# A helical minibinder against a DUF982 protein

A tryptophan marks the turning point of this binding site, where the target's chain leaves one helix and loops round to the next. The helices offer small and hydrophobic side chains interspersed with glutamates, while the loop offers backbone for hydrogen bonding. The target is a DUF982 domain-containing protein from the Rhizobium/Agrobacterium group, and the binder has 83 residues.

Target sequence: MMVVPGDWMYGLEVWLPGQAHPVDVKSTNEASALLAERWPVTFGPAFEYALATCAAVTEGQLPAEEARQALVEAAIAVGIVCTQRVQGAPAAPRL

Starting binder: MSESEFLIRIYIIMMLKDFIAAAQLGDEELAKEYRKLYIKYKKKLKEAAGGSREELERIMEEYREEVRRIRRRYEERKRKKAQ

In silico complex, binder last:
């Protein structure tokens, strides 16, 4: 399976507080939008690192998978559940 | 990618970096104000997609004016705490 440019090999389902359904995040662009616009905090080292990593990926300075991992760690820091999706199988978080 | 789309992408990254820098200062009010500006001006830029470079630059000048207002309030708060 070929990875679409800008998309991660495996997407994430992110369970924001107060939401009945997860947000499906499959790319750095979607991750940065989620962090910048809908995150429960506006500062903190994991949050700041995740946004900075998204910016660096978008500028071509880091691989897209770095933004995916940074989003996972930002979610852990605030108690947000992420589940990984794989083709044809339920996703499992990776730490 | 059109010139408009390219400029909008650059401007969104610039505003994101401003937000990151504000968050790194550790002032919750300042960070929340930058988030509001990011959301507002990202929307304005996207609504102006296909517009002229001059229109996009005008939107960004409005953004910079708002940043200056936010920064002045922040500096005033810092000065009062230093008294």
């Amino acid at each position: 399976m070929m990875v679409v440019p800008g998309d991660w090999m495996y997407g994430l389902e992110v369970w924001l507080p107060g939401q009945a359904h997860p947000v499906d995040v499959k790319s750095t662009n979607e991750a940065s939008a989620l962090l910048a616009e809908r995150w429960p905090v506006t500062f903190g080292p994991a949050f700041e690192y995740a946004l900075a990593t998204c910016a660096a990926v978008t500028e071509g300075q880091l691989p897209a998978e770095e933004a995916r991992q940074a989003l996972v760690e930002a979610a852990i820091a605030v108690g947000i559940v992420c589940t990984q999706r794989v083709q044809g199988a339920p996703a499992a978080p990776r730490l | 990618m059109s010139e408009s789309e390219f400029l909008i992408r650059i401007y969104i990254i610039m505003m994101l970096k401003d937000f990151i820098a504000a968050a790194q200062l550790g002032d919750e009010e300042l960070a929340k104000e930058y988030r509001k500006l990011y959301i507002k001006y990202k929307k304005k830029l996207k609504e102006a997609a296909g517009g002229s470079r001059e229109e996009l630059e005008r939107i960004m000048e409005e953004y910079r004016e708002e940043v200056r207002r936010i920064r002045r309030r922040y500096e005033e708060r810092k000065r009062k705490k230093a008294q």

Every structure and binding effect described here is a computed prediction, and none has been measured. Each variant carries substitutions in the binder and is compared with its parent, the best design so far.

## 1. Leu16Tyr and Ala23His

In the binder's first helix, Leu16 rests on target Leu51 and Ala55, and Ala23 meets target Phe43. Substituting both is predicted to weaken binding greatly. No reliable pose emerges; either larger ring may crowd the interface.

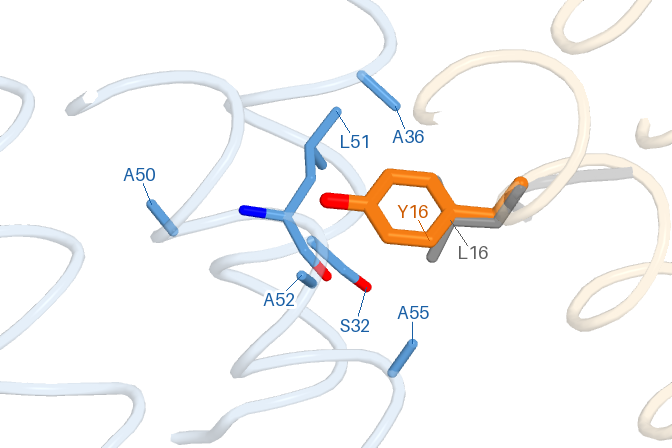
Leu16Tyr, laid onto the parent's pose near target Leu51 and Ala55, with the old side chain gray, the new one orange and target residues blue. Throughout, dashed lines are the polar contacts of just the one model drawn; the text follows the consensus of the predictions, so the two can differ.

## 2. Lys17Glu and Glu28Phe

Binder Lys17 forms a salt bridge with target Glu59, while Glu28, in the second helix, lies against target Phe43. The variant ranks far worse and cannot be placed with confidence. Charge reversal beside Glu59 plausibly turns attraction into repulsion, though Phe28 may share the blame.

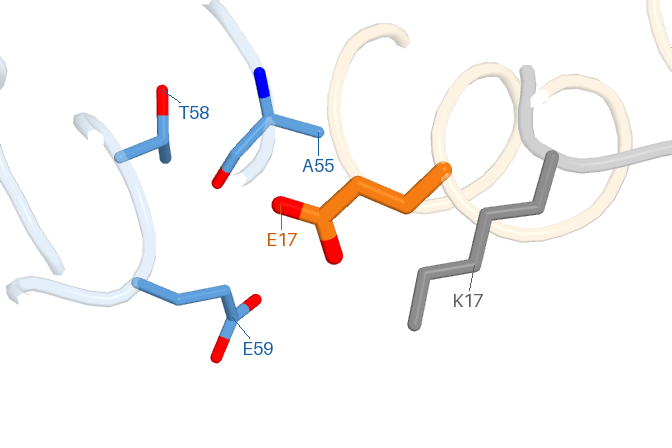
Lys17Glu beside target Ala55, Thr58 and Glu59.

## 3. Lys32Pro and Lys42Gln

In the binder's second helix, Lys32 grazes target Thr42 and Lys42 pairs with the charge of target Glu37. This variant scores far below the parent. Pro32 still grazes Thr42, and Gln42 hydrogen-bonds to Glu37. Losing the salt bridge could be costly, as could proline's disruption of helical hydrogen bonding.

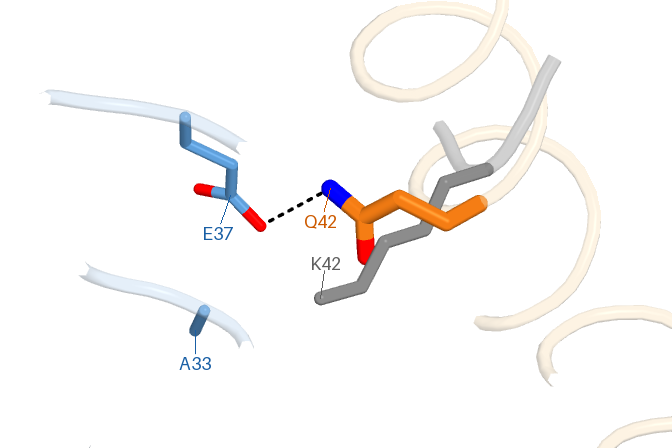
Lys42Gln with target Ala33 and Glu37.

## 4. Ile20Ala

Binder Ile20 covers target Leu51 and Ala52. With alanine there, the design is predicted to bind much more weakly, and its pose becomes uncertain. This parent seems to depend on the isoleucine's hydrophobic contact.

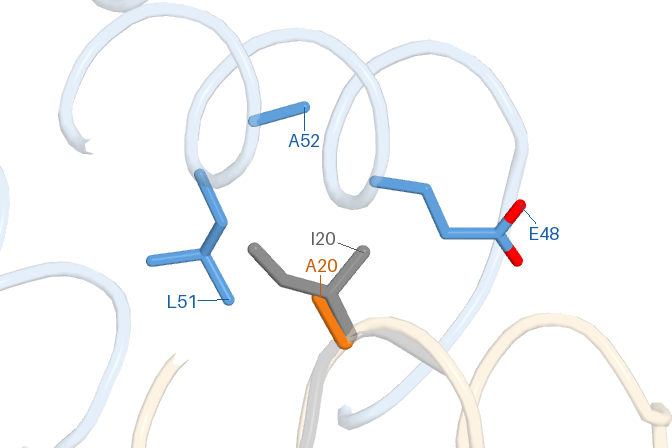
Ile20Ala, laid onto the parent's pose near target Glu48, Leu51 and Ala52.

## 5. Ile39Lys

Binder Ile39 leans on target Glu37. The substitution is predicted to diminish binding sharply. Lys39 touches the same glutamate without forming a salt bridge, and the contacts do not explain the loss.

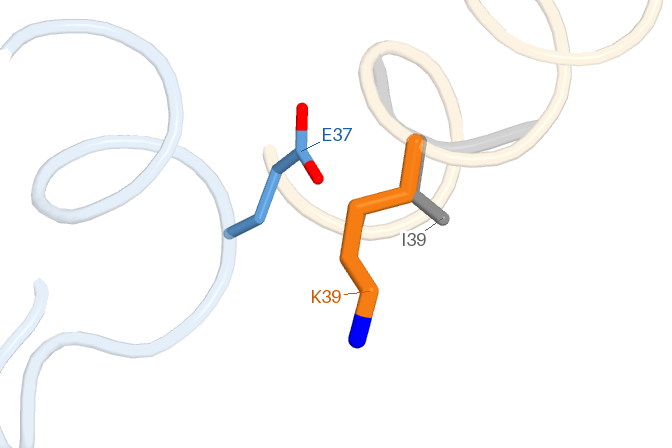
Ile39Lys next to target Glu37.

## 6. Phe19Tyr and Ala23Glu

Binder Phe19 sits among target Ala36, Phe47 and Leu51, with binder Ala23 against target Phe43. The pair ranks far worse. The binder adopts a different pose, in which both new residues meet target Pro45. A hydroxyl and a carboxylate are probably unwelcome on the original nonpolar surface.

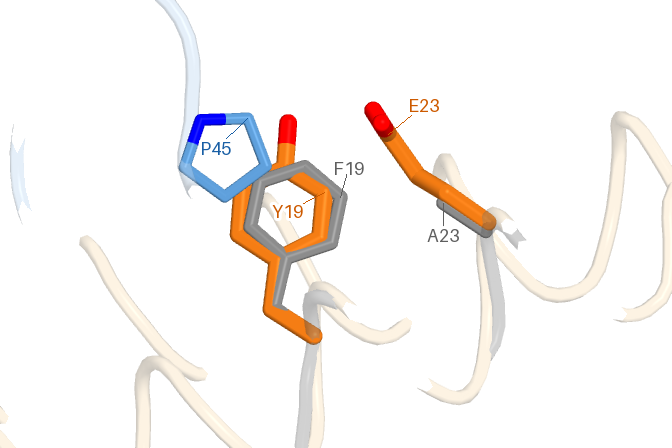
Phe19Tyr and Ala23Glu near target Pro45, with the old binder laid onto the new pose.

## 7. Leu16Trp and Ile20Tyr

Binder Leu16 and Ile20, a helical turn apart, together cover target Leu51, Ala52 and Ala55. The variant is predicted to bind far more weakly, with no dependable pose. Two large aromatics may keep the helices from approaching closely.

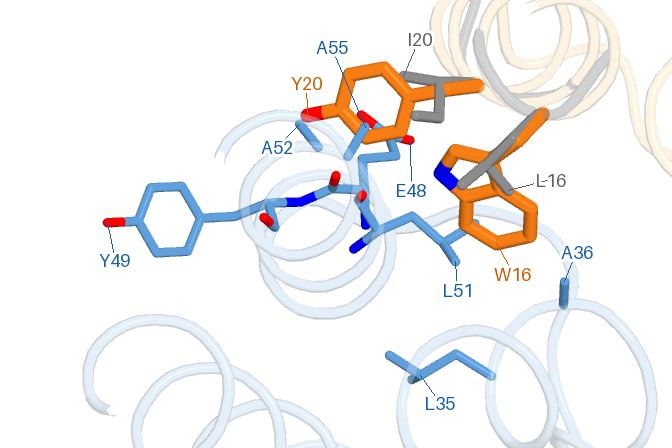
Leu16Trp and Ile20Tyr, laid onto the parent's pose near target Leu51, Ala52 and Ala55.

## 8. Leu16Tyr and Gln24Arg

Binder Leu16 contacts target Leu51 and Ala55, and binder Gln24 lies against target Glu48. The result scores well below the parent, and its placement is unresolved. Arginine should suit an acidic neighbor, so suspicion falls on the tyrosine, although neither is tested alone.

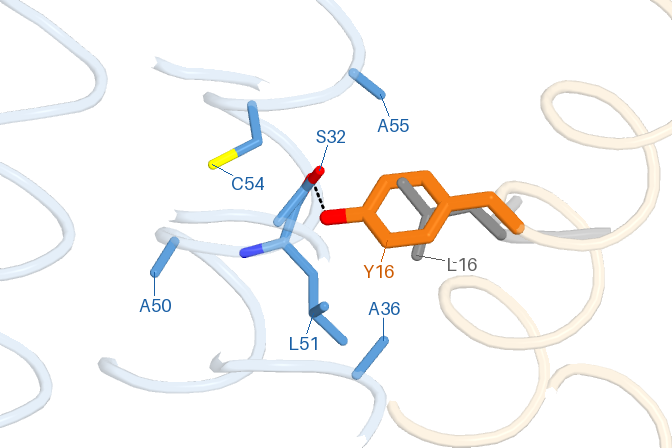
Leu16Tyr among target Ser32, Ala36, Leu51 and Ala55.

## 9. Ala31Gly and Ile39Lys

Binder Ala31 presses on Thr42 in the target's loop, and binder Ile39 on target Glu37. Together the substitutions are predicted to strengthen binding, and this variant becomes the parent.

Gly31 only brushes Thr42, while Lys39 stays against Glu37. Binder Arg35 shifts its side-chain packing from Thr42 to Glu37; binder Phe19 loses target Leu51, and binder Glu28 loses target Phe43. Since only Gly31 separates this design from variant 5, glycine makes the difference when Lys39 is present, perhaps by giving the loop room.

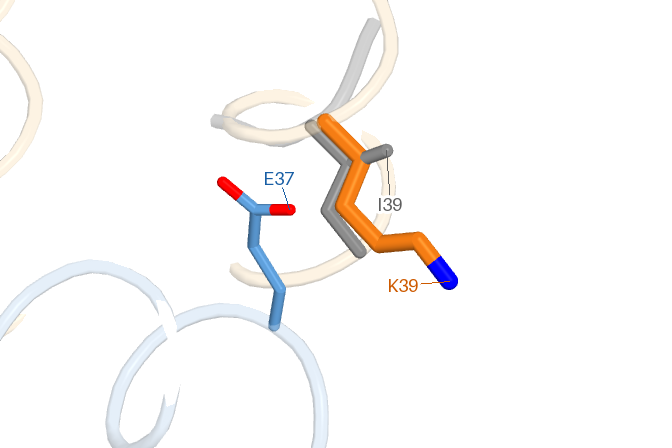
Ile39Lys alongside target Glu37.

## 10. Ile13Arg and Arg35Ser

Binder Ile13 touches target Thr58 and Glu59. Binder Arg35 rests on target Glu37 and hydrogen-bonds to the backbone of target Leu35, Ala36, Trp39 and Val41. Replacing both is predicted to diminish binding severely and leaves no trustworthy pose. Serine is too short to reproduce that network, a likely cause, though Arg13 may contribute.

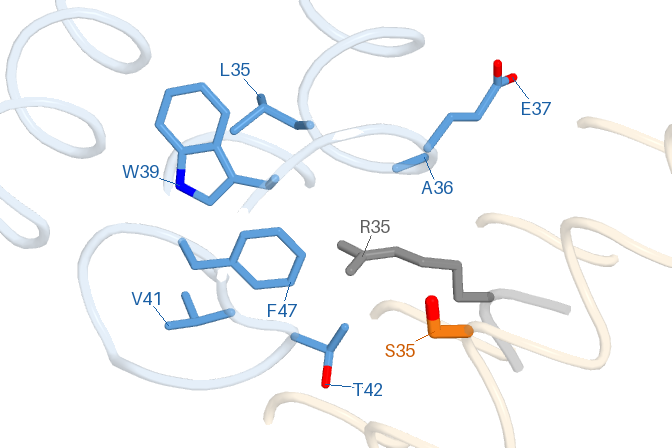
Arg35Ser facing target Leu35, Ala36, Trp39 and Val41.

## 11. Ile20Ala

Binder Ile20 lies on target Leu51 and Ala52, now in a parent carrying Gly31 and Lys39. The variant is predicted to bind more tightly and is carried forward.

Ala20 keeps both partners. Binder Leu16 gains target Ser32 and Cys54, and binder Lys17 gains target Ala55, while binder Ala23 leaves target Phe43. The smaller side chain apparently lets the helix settle closer. The contrast with variant 4 shows how a substitution's effect can depend on the rest of the binder.

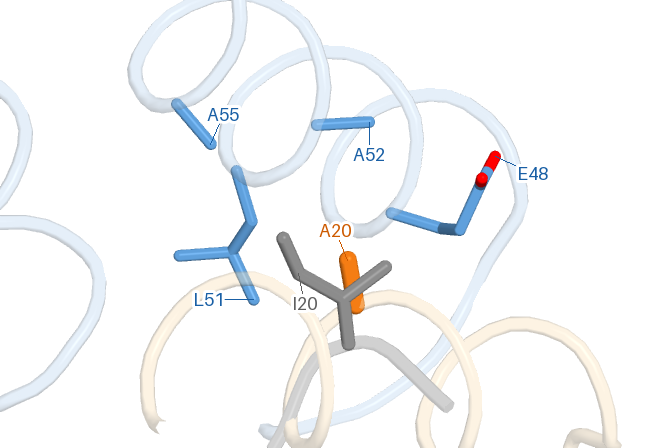
Ile20Ala opposite target Leu51 and Ala52.

## 12. Ile13Thr and Gln24Arg

At either end of the first helix's contact face, binder Ile13 meets target Thr58 and Glu59, and Gln24 meets target Glu48. This variant ranks better and takes over as parent. Thr13 contacts target Ala55 and Glu59, and Arg24 lies along Glu48 without a salt bridge. A smaller polar residue and an added positive charge may both suit these acidic edges, but their effects cannot be separated.

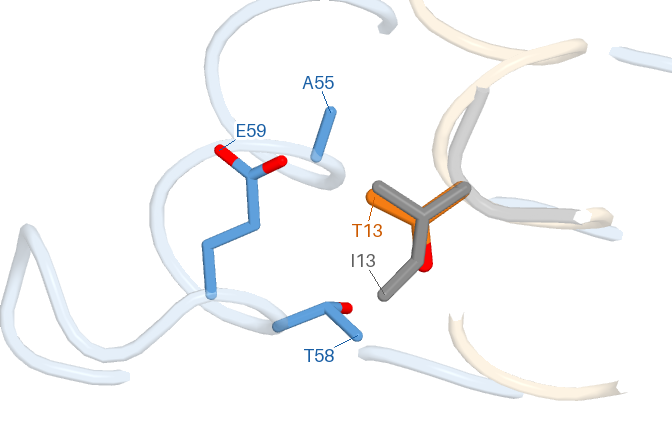
Ile13Thr near target Ala55, Thr58 and Glu59.

## 13. Leu16Tyr and Arg24Lys

Binder Leu16 now nestles against target Ser32, Cys54 and Ala55, with binder Arg24 on target Glu48. The variant scores far below its parent.

Tyr16 reaches target Ser32, Ala36, Leu51 and Ala55 and hydrogen-bonds to the Leu51 backbone. However, binder Thr13 loses Ala55 and Glu59, binder Lys17 loses Ala55, and Lys24 only skims target Glu48 and Ala52. The ring may win its contacts by pushing neighbors away.

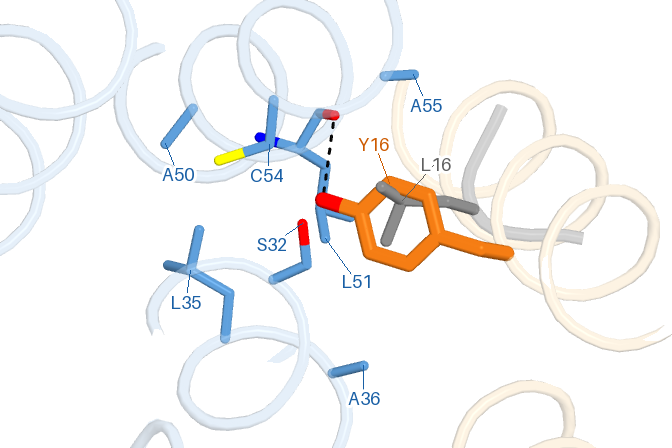
Leu16Tyr surrounded by target Ser32, Ala36, Leu51 and Ala55.

## 14. Gly31Val

Binder Gly31 makes slight contact with target Thr42. Valine is predicted to weaken binding substantially. It packs against the threonine, but binder Phe19 loses its contact there, and binder Glu28 loses both its backbone hydrogen bond to Thr42 and its contact with target Phe43. The branched side chain probably holds the loop off.

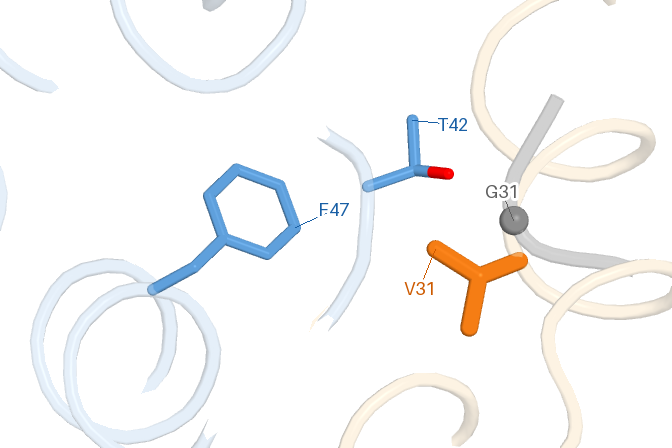
Gly31Val with target Thr42 and Phe47.

## 15. Leu16Tyr and Ala20Tyr

Binder Leu16 touches target Ser32, Cys54 and Ala55, and binder Ala20 touches target Leu51 and Ala52. The double tyrosine variant ranks much worse. Tyr20 keeps the alanine's partners, while Tyr16 makes the same contacts as in variant 13. Binder Thr13 and Lys17 suffer the same losses too, suggesting that Tyr16 displaces them.

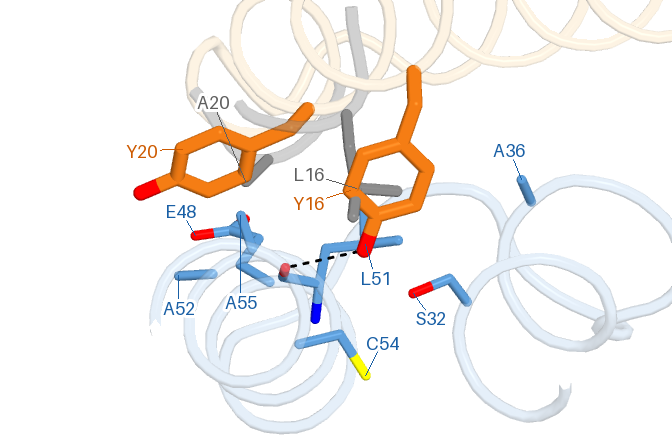
Leu16Tyr and Ala20Tyr against target Ser32, Ala36, Leu51, Ala52 and Ala55.

## 16. Leu16Val and Ala20Arg

Binder Leu16 and Ala20 span the patch formed by target Ser32, Leu51, Ala52, Cys54 and Ala55. Much weaker binding is predicted for the variant, which finds no convincing pose. Valine may fall short of leucine's reach, and arginine brings bulk and charge to a close, nonpolar contact.

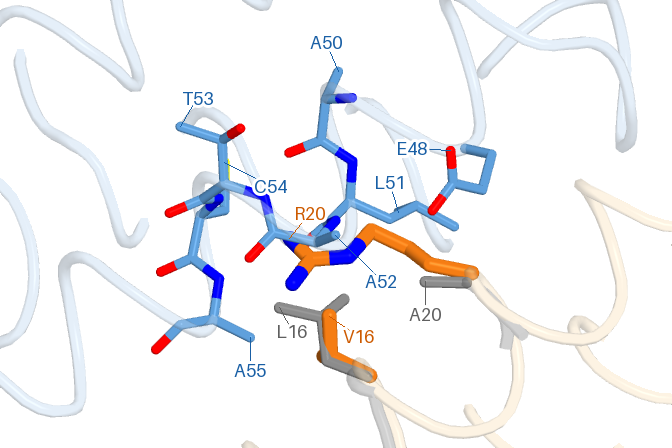
Leu16Val and Ala20Arg, laid onto the parent's pose near target Leu51, Ala52, Cys54 and Ala55.

## The resulting design

Variant 12 is the best overall, carrying Ile13Thr, Ile20Ala, Gln24Arg, Ala31Gly and Ile39Lys. It ranks far better than the starting binder, and its interface is predicted with confidence.

Final binder: MSESEFLIRIYITMMLKDFAAAARLGDEELGKEYRKLYKKYKKKLKEAAGGSREELERIMEEYREEVRRIRRRYEERKRKKAQ

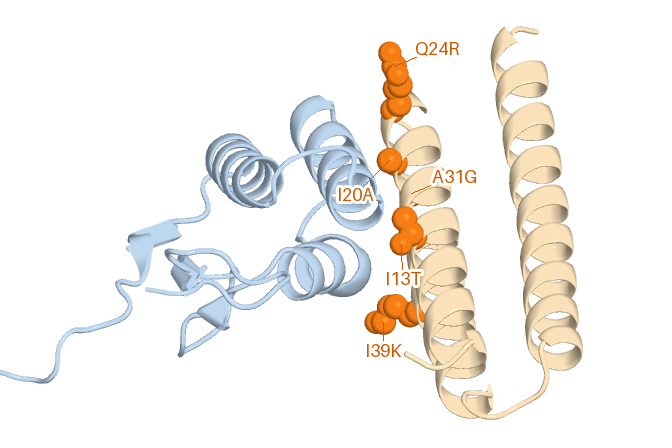
The final complex, with the target pale blue, the binder pale orange and side chains that differ from the start as orange spheres.

## What the target asks of a binder

The predictions favor a closely fitted hydrophobic center: binder Leu16 against target Ser32, Cys54 and Ala55, and binder Phe19 against target Ala36, Thr42, Phe47 and Leu51. Small residues suit binder positions 20, 23 and 31, although Ala20 helps only in the parent with Gly31 and Lys39, and Lys39 is tolerated only alongside Gly31.

Around that center, the favored design uses Arg35 to hydrogen-bond to the target backbone around Trp39, and Glu28 to meet target Thr42 and Phe43. Positive side chains face the target's glutamates: Lys17 bridges to Glu59, Lys42 bridges to Glu37, and Arg24 rests on Glu48. Compact, polar Thr13 covers the edge by Glu59.

The predictions disfavor valine at binder position 31. On the evidence of paired substitutions, they also argue against aromatics or valine at 16, bulky replacements at 20, added polarity at 19 and 23, proline at 32, and removing Arg35 or either bridging lysine. A new contact appears to be worth little if it displaces those around it.